User: A histidine on a loop of pistil-specific extensin-like protein, from Mesangiospermae, sits beside the strands facing this nanobody. What does a binder need here?

Target sequence: PPTPTLPPRSFVAVQGVVYCKSCKYVGIPTLLGASPLSGAVVELKCKSSKIKEVLLTTTDKHGYFFVMAPKTVTSYGAHKCRISLVSSRLKKCKKATNLNFGAVGSPLFNPVPLTIGKLPYLIYSVGPFAFEAEKKCYPY

Starting nanobody: EVQLVESGGGLVQTGDSLRLSCAASGSTIGDFPVAWFRQAPGKQRELVARVYKSDLEGYADFAKVRFTISRDTAKQTVYLQMSSLRPEDTAVYYCAVEEGIVTYWGQGTQVTVSS

Expert: That histidine is the target's His62, next to Lys61. The neighboring strands display Tyr64, Phe66, Met68, Leu114 and Ile116, a largely hydrophobic patch. All structures and binding changes here are computed, not measured. Numbering runs sequentially along each chain, without an antibody scheme. Mutations are always in the nanobody, and each variant is compared with the baseline, the best design so far.

User: What does Asp31Lys/Leu56Ile/Gly58Asn do?

Expert: In CDR1, Asp31 forms a salt bridge with target Lys61 and a hydrogen bond with His62. In CDR2, Leu56 rests on target Met68 and Ile116, while Gly58 grazes the 114–116 stretch. Predicted affinity falls sharply, and no reliable pose emerges. Lysine facing Lys61 probably replaces attraction with repulsion, though the other mutations may contribute.

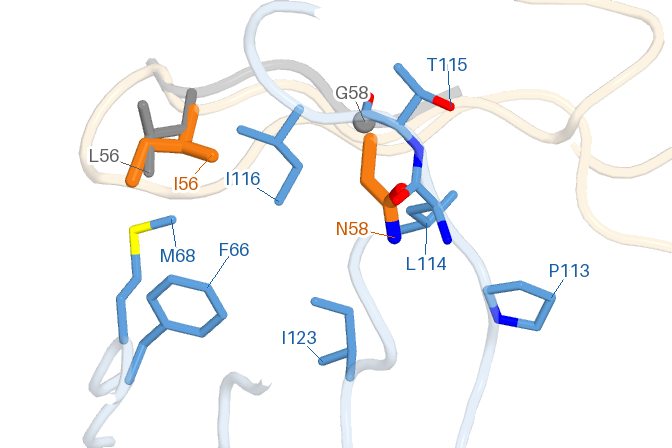
Leu56Ile/Gly58Asn on the baseline pose near target Met68 and Ile116, with old side chains gray, new ones orange and target residues blue. The close-ups each come from a single predicted structure, whose polar contacts are dashed; the text goes by what most predictions agree on, which may be fewer bonds.

User: And Phe32Tyr/Tyr52Asn?

Expert: Phe32 in CDR1 lies against target His62, and Tyr52 in CDR2 covers Phe66 and Leu114. The pair is predicted to diminish binding greatly, leaving the nanobody's placement uncertain. Small, polar asparagine is probably poor cover for hydrophobic residues, but the added hydroxyl at 32 could also matter.

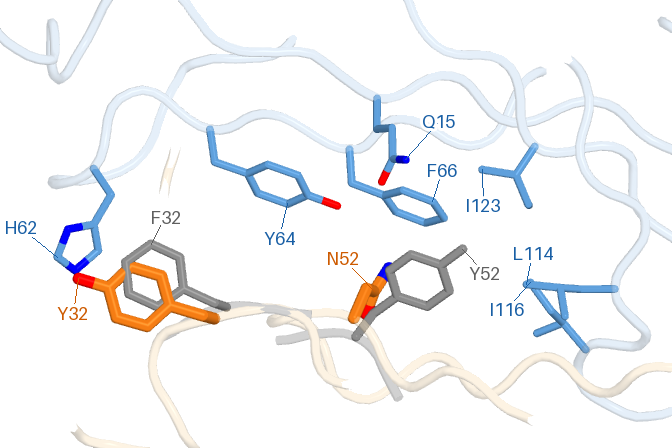
Phe32Tyr/Tyr52Asn on the baseline pose, with target His62, Phe66 and Leu114.

User: What about Pro33Arg/Tyr52Asp/Leu56Met?

Expert: Pro33 in CDR1 leans on target Tyr64, while Tyr52 and Leu56 cover the adjoining hydrophobic patch. Computed binding goes far down, with no dependable docking. Burying aspartate's charge against target Phe66 and Leu114 would be costly, although the three effects cannot be separated.

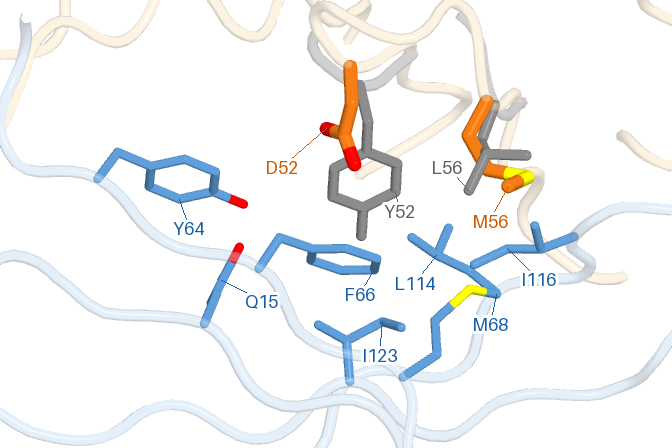
Tyr52Asp and Leu56Met near target Phe66, Met68 and Leu114.

User: How does Asp31Glu/Pro33Asn/Gly100Gln fare?

Expert: Asp31 engages target Lys61 and His62, Pro33 meets Tyr64, and Gly100 in CDR3 only brushes Val17. This variant is predicted to boost binding and becomes the baseline. Glu31 keeps the salt bridge and hydrogen bond while also lying along Lys61, and Asn33 hydrogen-bonds to Tyr64. Gln100 reaches target Val17, Pro36 and His62, hydrogen-bonding to the histidine's side chain and backbone. Filling space while pairing polar groups plausibly helps, but no single mutation can take the credit.

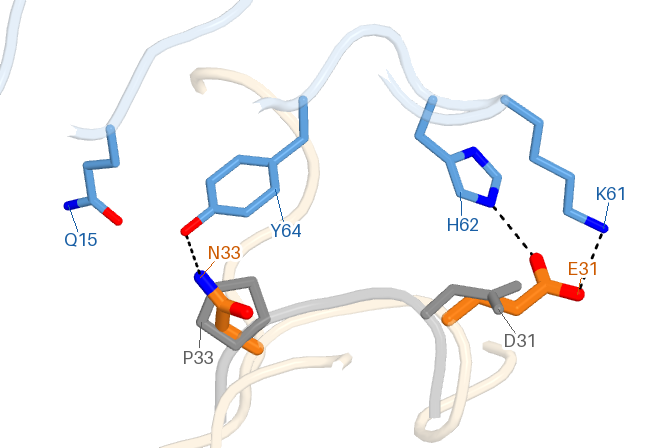
Asp31Glu and Pro33Asn beside target Lys61, His62 and Tyr64.

User: From there, what does Tyr52Arg/Gln100Asn do?

Expert: Tyr52 sits on target Phe66 and Leu114, and Gln100 makes those hydrogen bonds to His62. The mutations are predicted to destabilize the complex severely, and no convincing pose remains. Arginine brings charge to a greasy surface, and asparagine, one carbon shorter than glutamine, may fall short of His62.

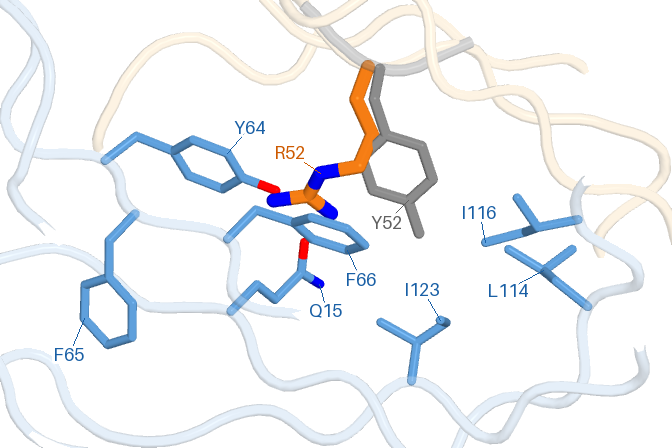
Tyr52Arg on the baseline pose, facing target Phe66 and Leu114.

User: What happens with Phe32Leu alone?

Expert: Phe32's partner is target His62. Predicted affinity falls steeply, and the binding orientation becomes unclear. Leucine is also hydrophobic, so greasiness alone seems insufficient. The flat phenyl ring may fit the histidine better or hold CDR1 in shape.

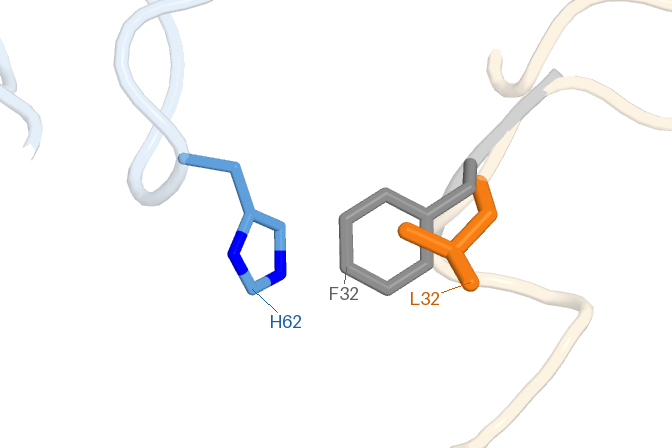
Phe32Leu on the baseline pose, next to target His62.

User: And Glu31Tyr/Tyr59Asn?

Expert: Glu31 pairs with target Lys61 and His62, while Tyr59 in CDR2 makes a backbone-to-backbone hydrogen bond with Thr115. Computed binding goes down a long way, without a trustworthy pose. Tyrosine cannot form the salt bridge, which is one likely cost. Asparagine could in principle keep the backbone bond, so its share is unclear.

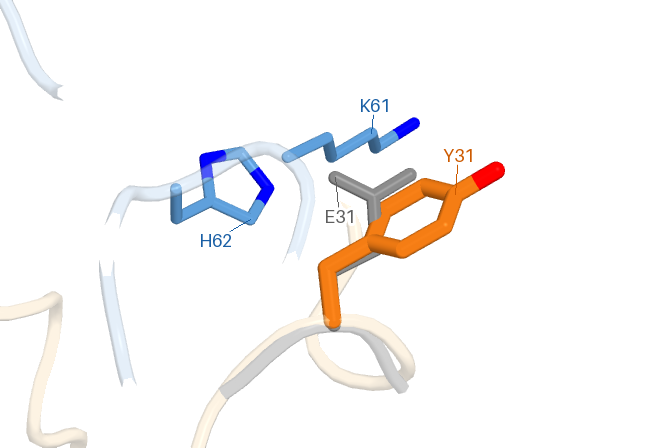
Glu31Tyr on the baseline pose, beside target Lys61 and His62.

User: How about Phe32His/Tyr59Glu?

Expert: Phe32 contacts target His62, and Tyr59's backbone binds Thr115. A large fall in affinity is predicted, with no settled placement. Histidine retains a ring but is smaller and more polar, so it may not replace phenylalanine. Glutamate at 59 could also disturb the local structure.

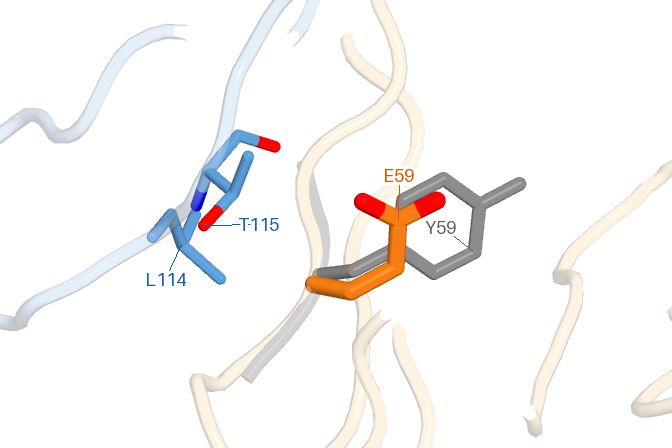
Tyr59Glu near target Leu114 and Thr115.

User: What does Arg50Leu do?

Expert: Arg50 in CDR2 makes only glancing contact with target Leu114. The swap is predicted to diminish binding drastically, and the nanobody finds no clear pose. So light a contact doesn't explain this. Arginine may instead support the nanobody's own binding surface.

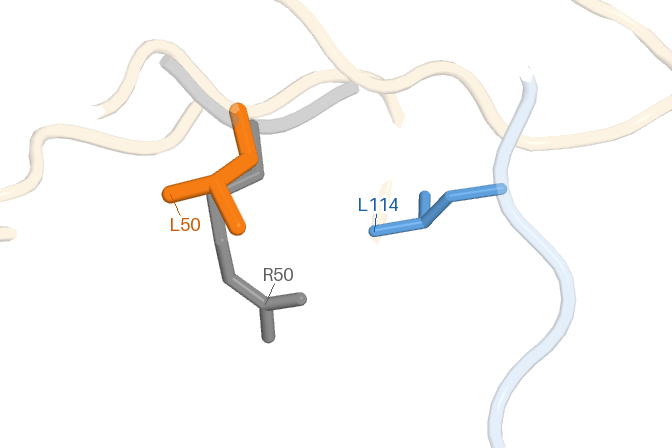
Arg50Leu next to target Leu114.

User: And Tyr52Phe/Gln100Leu?

Expert: Tyr52 covers target Phe66 and Leu114, and Gln100 touches Val17, Pro36 and His62. Predicted affinity falls. Phe52 keeps both partners and adds Ile116. Leu100 still meets Val17 and His62 but loses Pro36 and the hydrogen bonds, and Glu31 no longer lies along Lys61. Losing glutamine's amide seems the likelier cause.

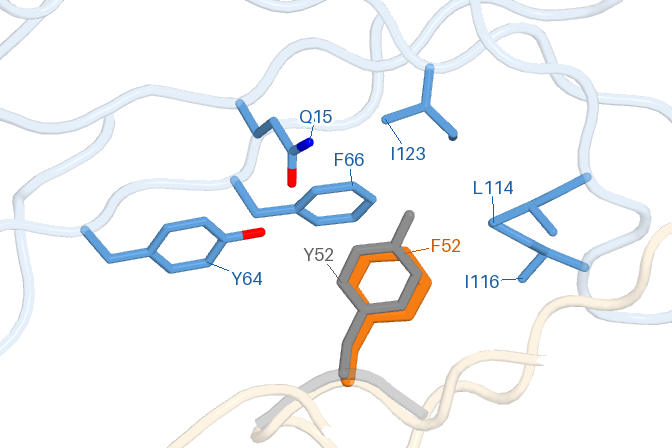
Tyr52Phe among target Phe66, Leu114 and Ile116.

User: What about Phe32Gln/Leu56Val?

Expert: Phe32 rests against target His62, and Leu56 against Met68 and Ile116. Together these are predicted to destabilize the complex greatly, leaving its arrangement unresolved. Glutamine removes the ring, echoing Phe32Leu, and the shorter valine may cover its patch less well.

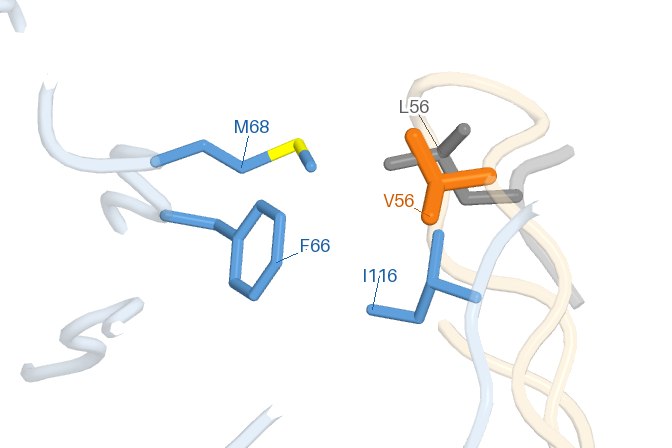
Leu56Val near target Phe66, Met68 and Ile116.

User: How does Leu56Trp compare?

Expert: Leu56 nestles against target Met68 and Ile116. With tryptophan, computed binding goes down. The partners stay the same, so the contacts offer no clear reason. The bulky, rigid ring may simply fit less comfortably.

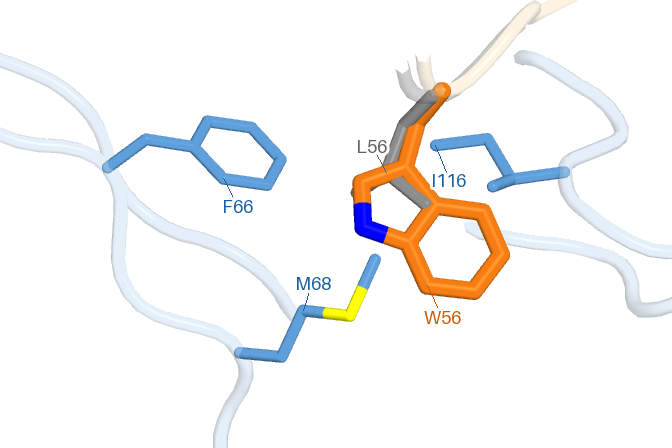
Leu56Trp against target Phe66, Met68 and Ile116.

User: What does Asn33Pro/Tyr52Phe/Gln100Gly do?

Expert: Asn33 hydrogen-bonds to target Tyr64, Tyr52 lies on Phe66 and Leu114, and Gln100 binds His62. The combination is predicted to diminish binding. Phe52 again adds Ile116, but Pro33 touches Tyr64 without a hydrogen bond, Gly100 merely skims Val17 and Tyr19, and Glu31 loses its packing against Lys61. This suggests that Asn33, Gln100 or both contribute to the earlier gain.

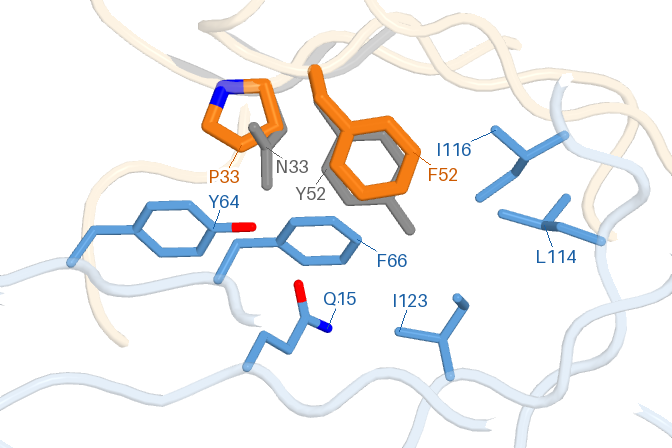
Asn33Pro and Tyr52Phe near target Tyr64, Phe66 and Leu114.

User: And Glu99Arg?

Expert: Glu99 in CDR3 has no lasting contact with the target. Predicted affinity rises, and the baseline now includes Arg99. The arginine has no steady partner on the target either, so contacts don't account for the gain. An effect on CDR3's shape is possible.

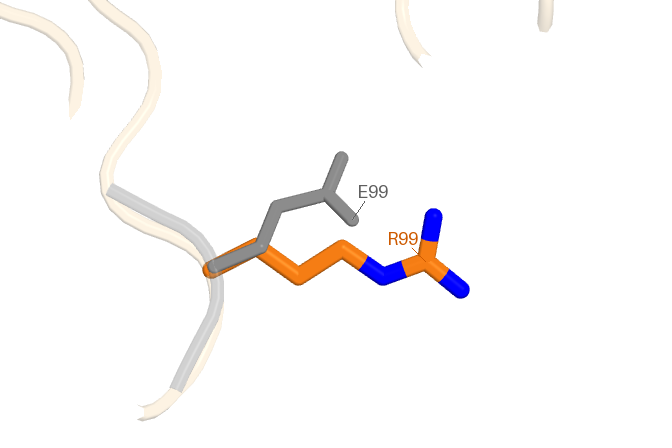
Glu99Arg, with no target residue close enough to be drawn.

User: What happens with Glu31Arg/Arg50Leu?

Expert: Glu31 bonds with target Lys61 and His62, and in this baseline Arg50 presses on Leu114. Computed binding goes down sharply, with no credible pose. Arginine at 31 would probably repel Lys61, but Arg50Leu is very costly by itself, so this says little about charge.

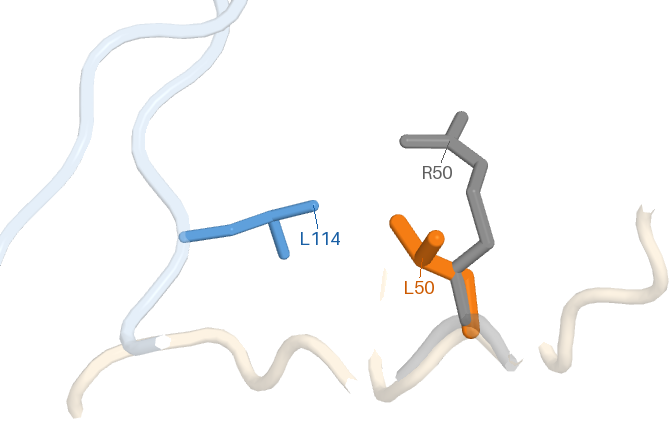
Arg50Leu on the baseline pose, beside target Leu114.

User: How about Tyr52Phe/Lys53Ser?

Expert: Tyr52 now touches target Phe66, and Lys53 in CDR2 forms a salt bridge with Asp60. The pair is predicted to stabilize the complex and is carried forward. Phe52 covers both Phe66 and Leu114, and the nanobody's Leu56 also reaches Phe66. Ser53 only brushes Asp60 and Tyr64, so that salt bridge appears dispensable. Closer hydrophobic packing may explain the gain, though neither mutation is isolated. The earlier losses with Phe52 plausibly reflect its companion mutations, which remove Gln100 both times.

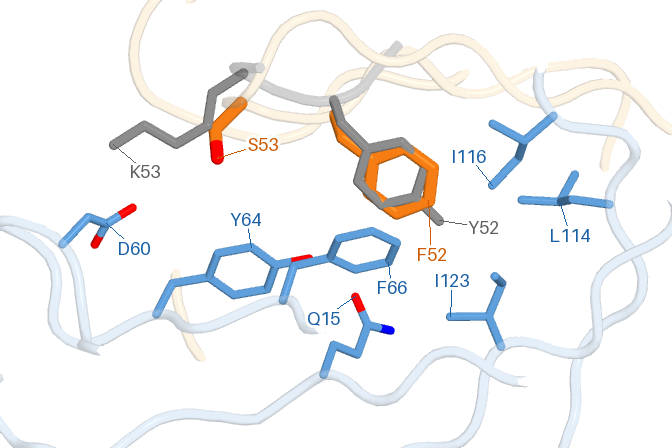
Tyr52Phe/Lys53Ser near target Asp60, Tyr64, Phe66 and Leu114.

User: Which design comes out best overall?

Expert: The one carrying Asp31Glu/Pro33Asn/Tyr52Phe/Lys53Ser/Glu99Arg/Gly100Gln. Its predicted affinity rises far above the start's, and its interface is confidently modelled.

Final nanobody: EVQLVESGGGLVQTGDSLRLSCAASGSTIGEFNVAWFRQAPGKQRELVARVFSSDLEGYADFAKVRFTISRDTAKQTVYLQMSSLRPEDTAVYYCAVERQIVTYWGQGTQVTVSS

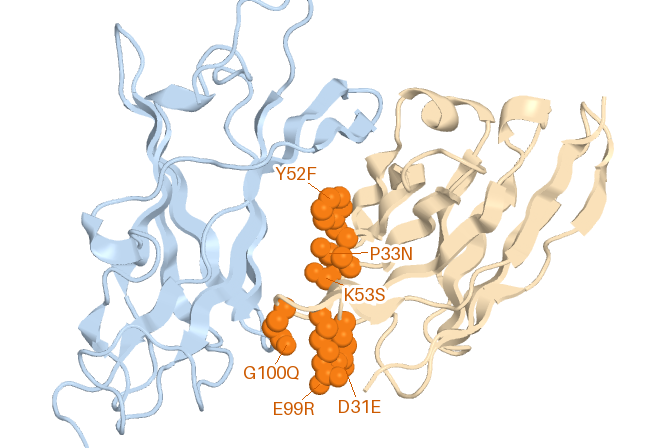
The whole final complex, with the target pale blue, the nanobody pale orange and side chains that differ from the start as orange spheres.

User: So what does this target want from a binder?

Expert: Around the target's Lys61 and His62, the predictions favor an acidic residue at nanobody position 31, phenylalanine at 32, and glutamine at 100, long enough to hydrogen-bond to the histidine's backbone. Asparagine at 33 offers target Tyr64 a polar partner.

Over the target's Phe66, Met68, Leu114 and Ile116, they favor an aromatic ring at 52 and leucine at 56, with serine tolerated at 53. The nanobody also keeps Tyr59's backbone bond to target Thr115, and its Leu47, Lys64 and Ile101 rest on target Leu114, Thr115 and Pro128 respectively, though those three are never varied. Arginine is favored at 50 and 99 for reasons the contacts leave open.

The predictions argue against replacing Phe32 or Arg50, and against tryptophan at 56. Less directly, since these come from combined mutations, they discourage positive charge at 31, small polar or charged side chains at 52, and giving up glutamine at 100.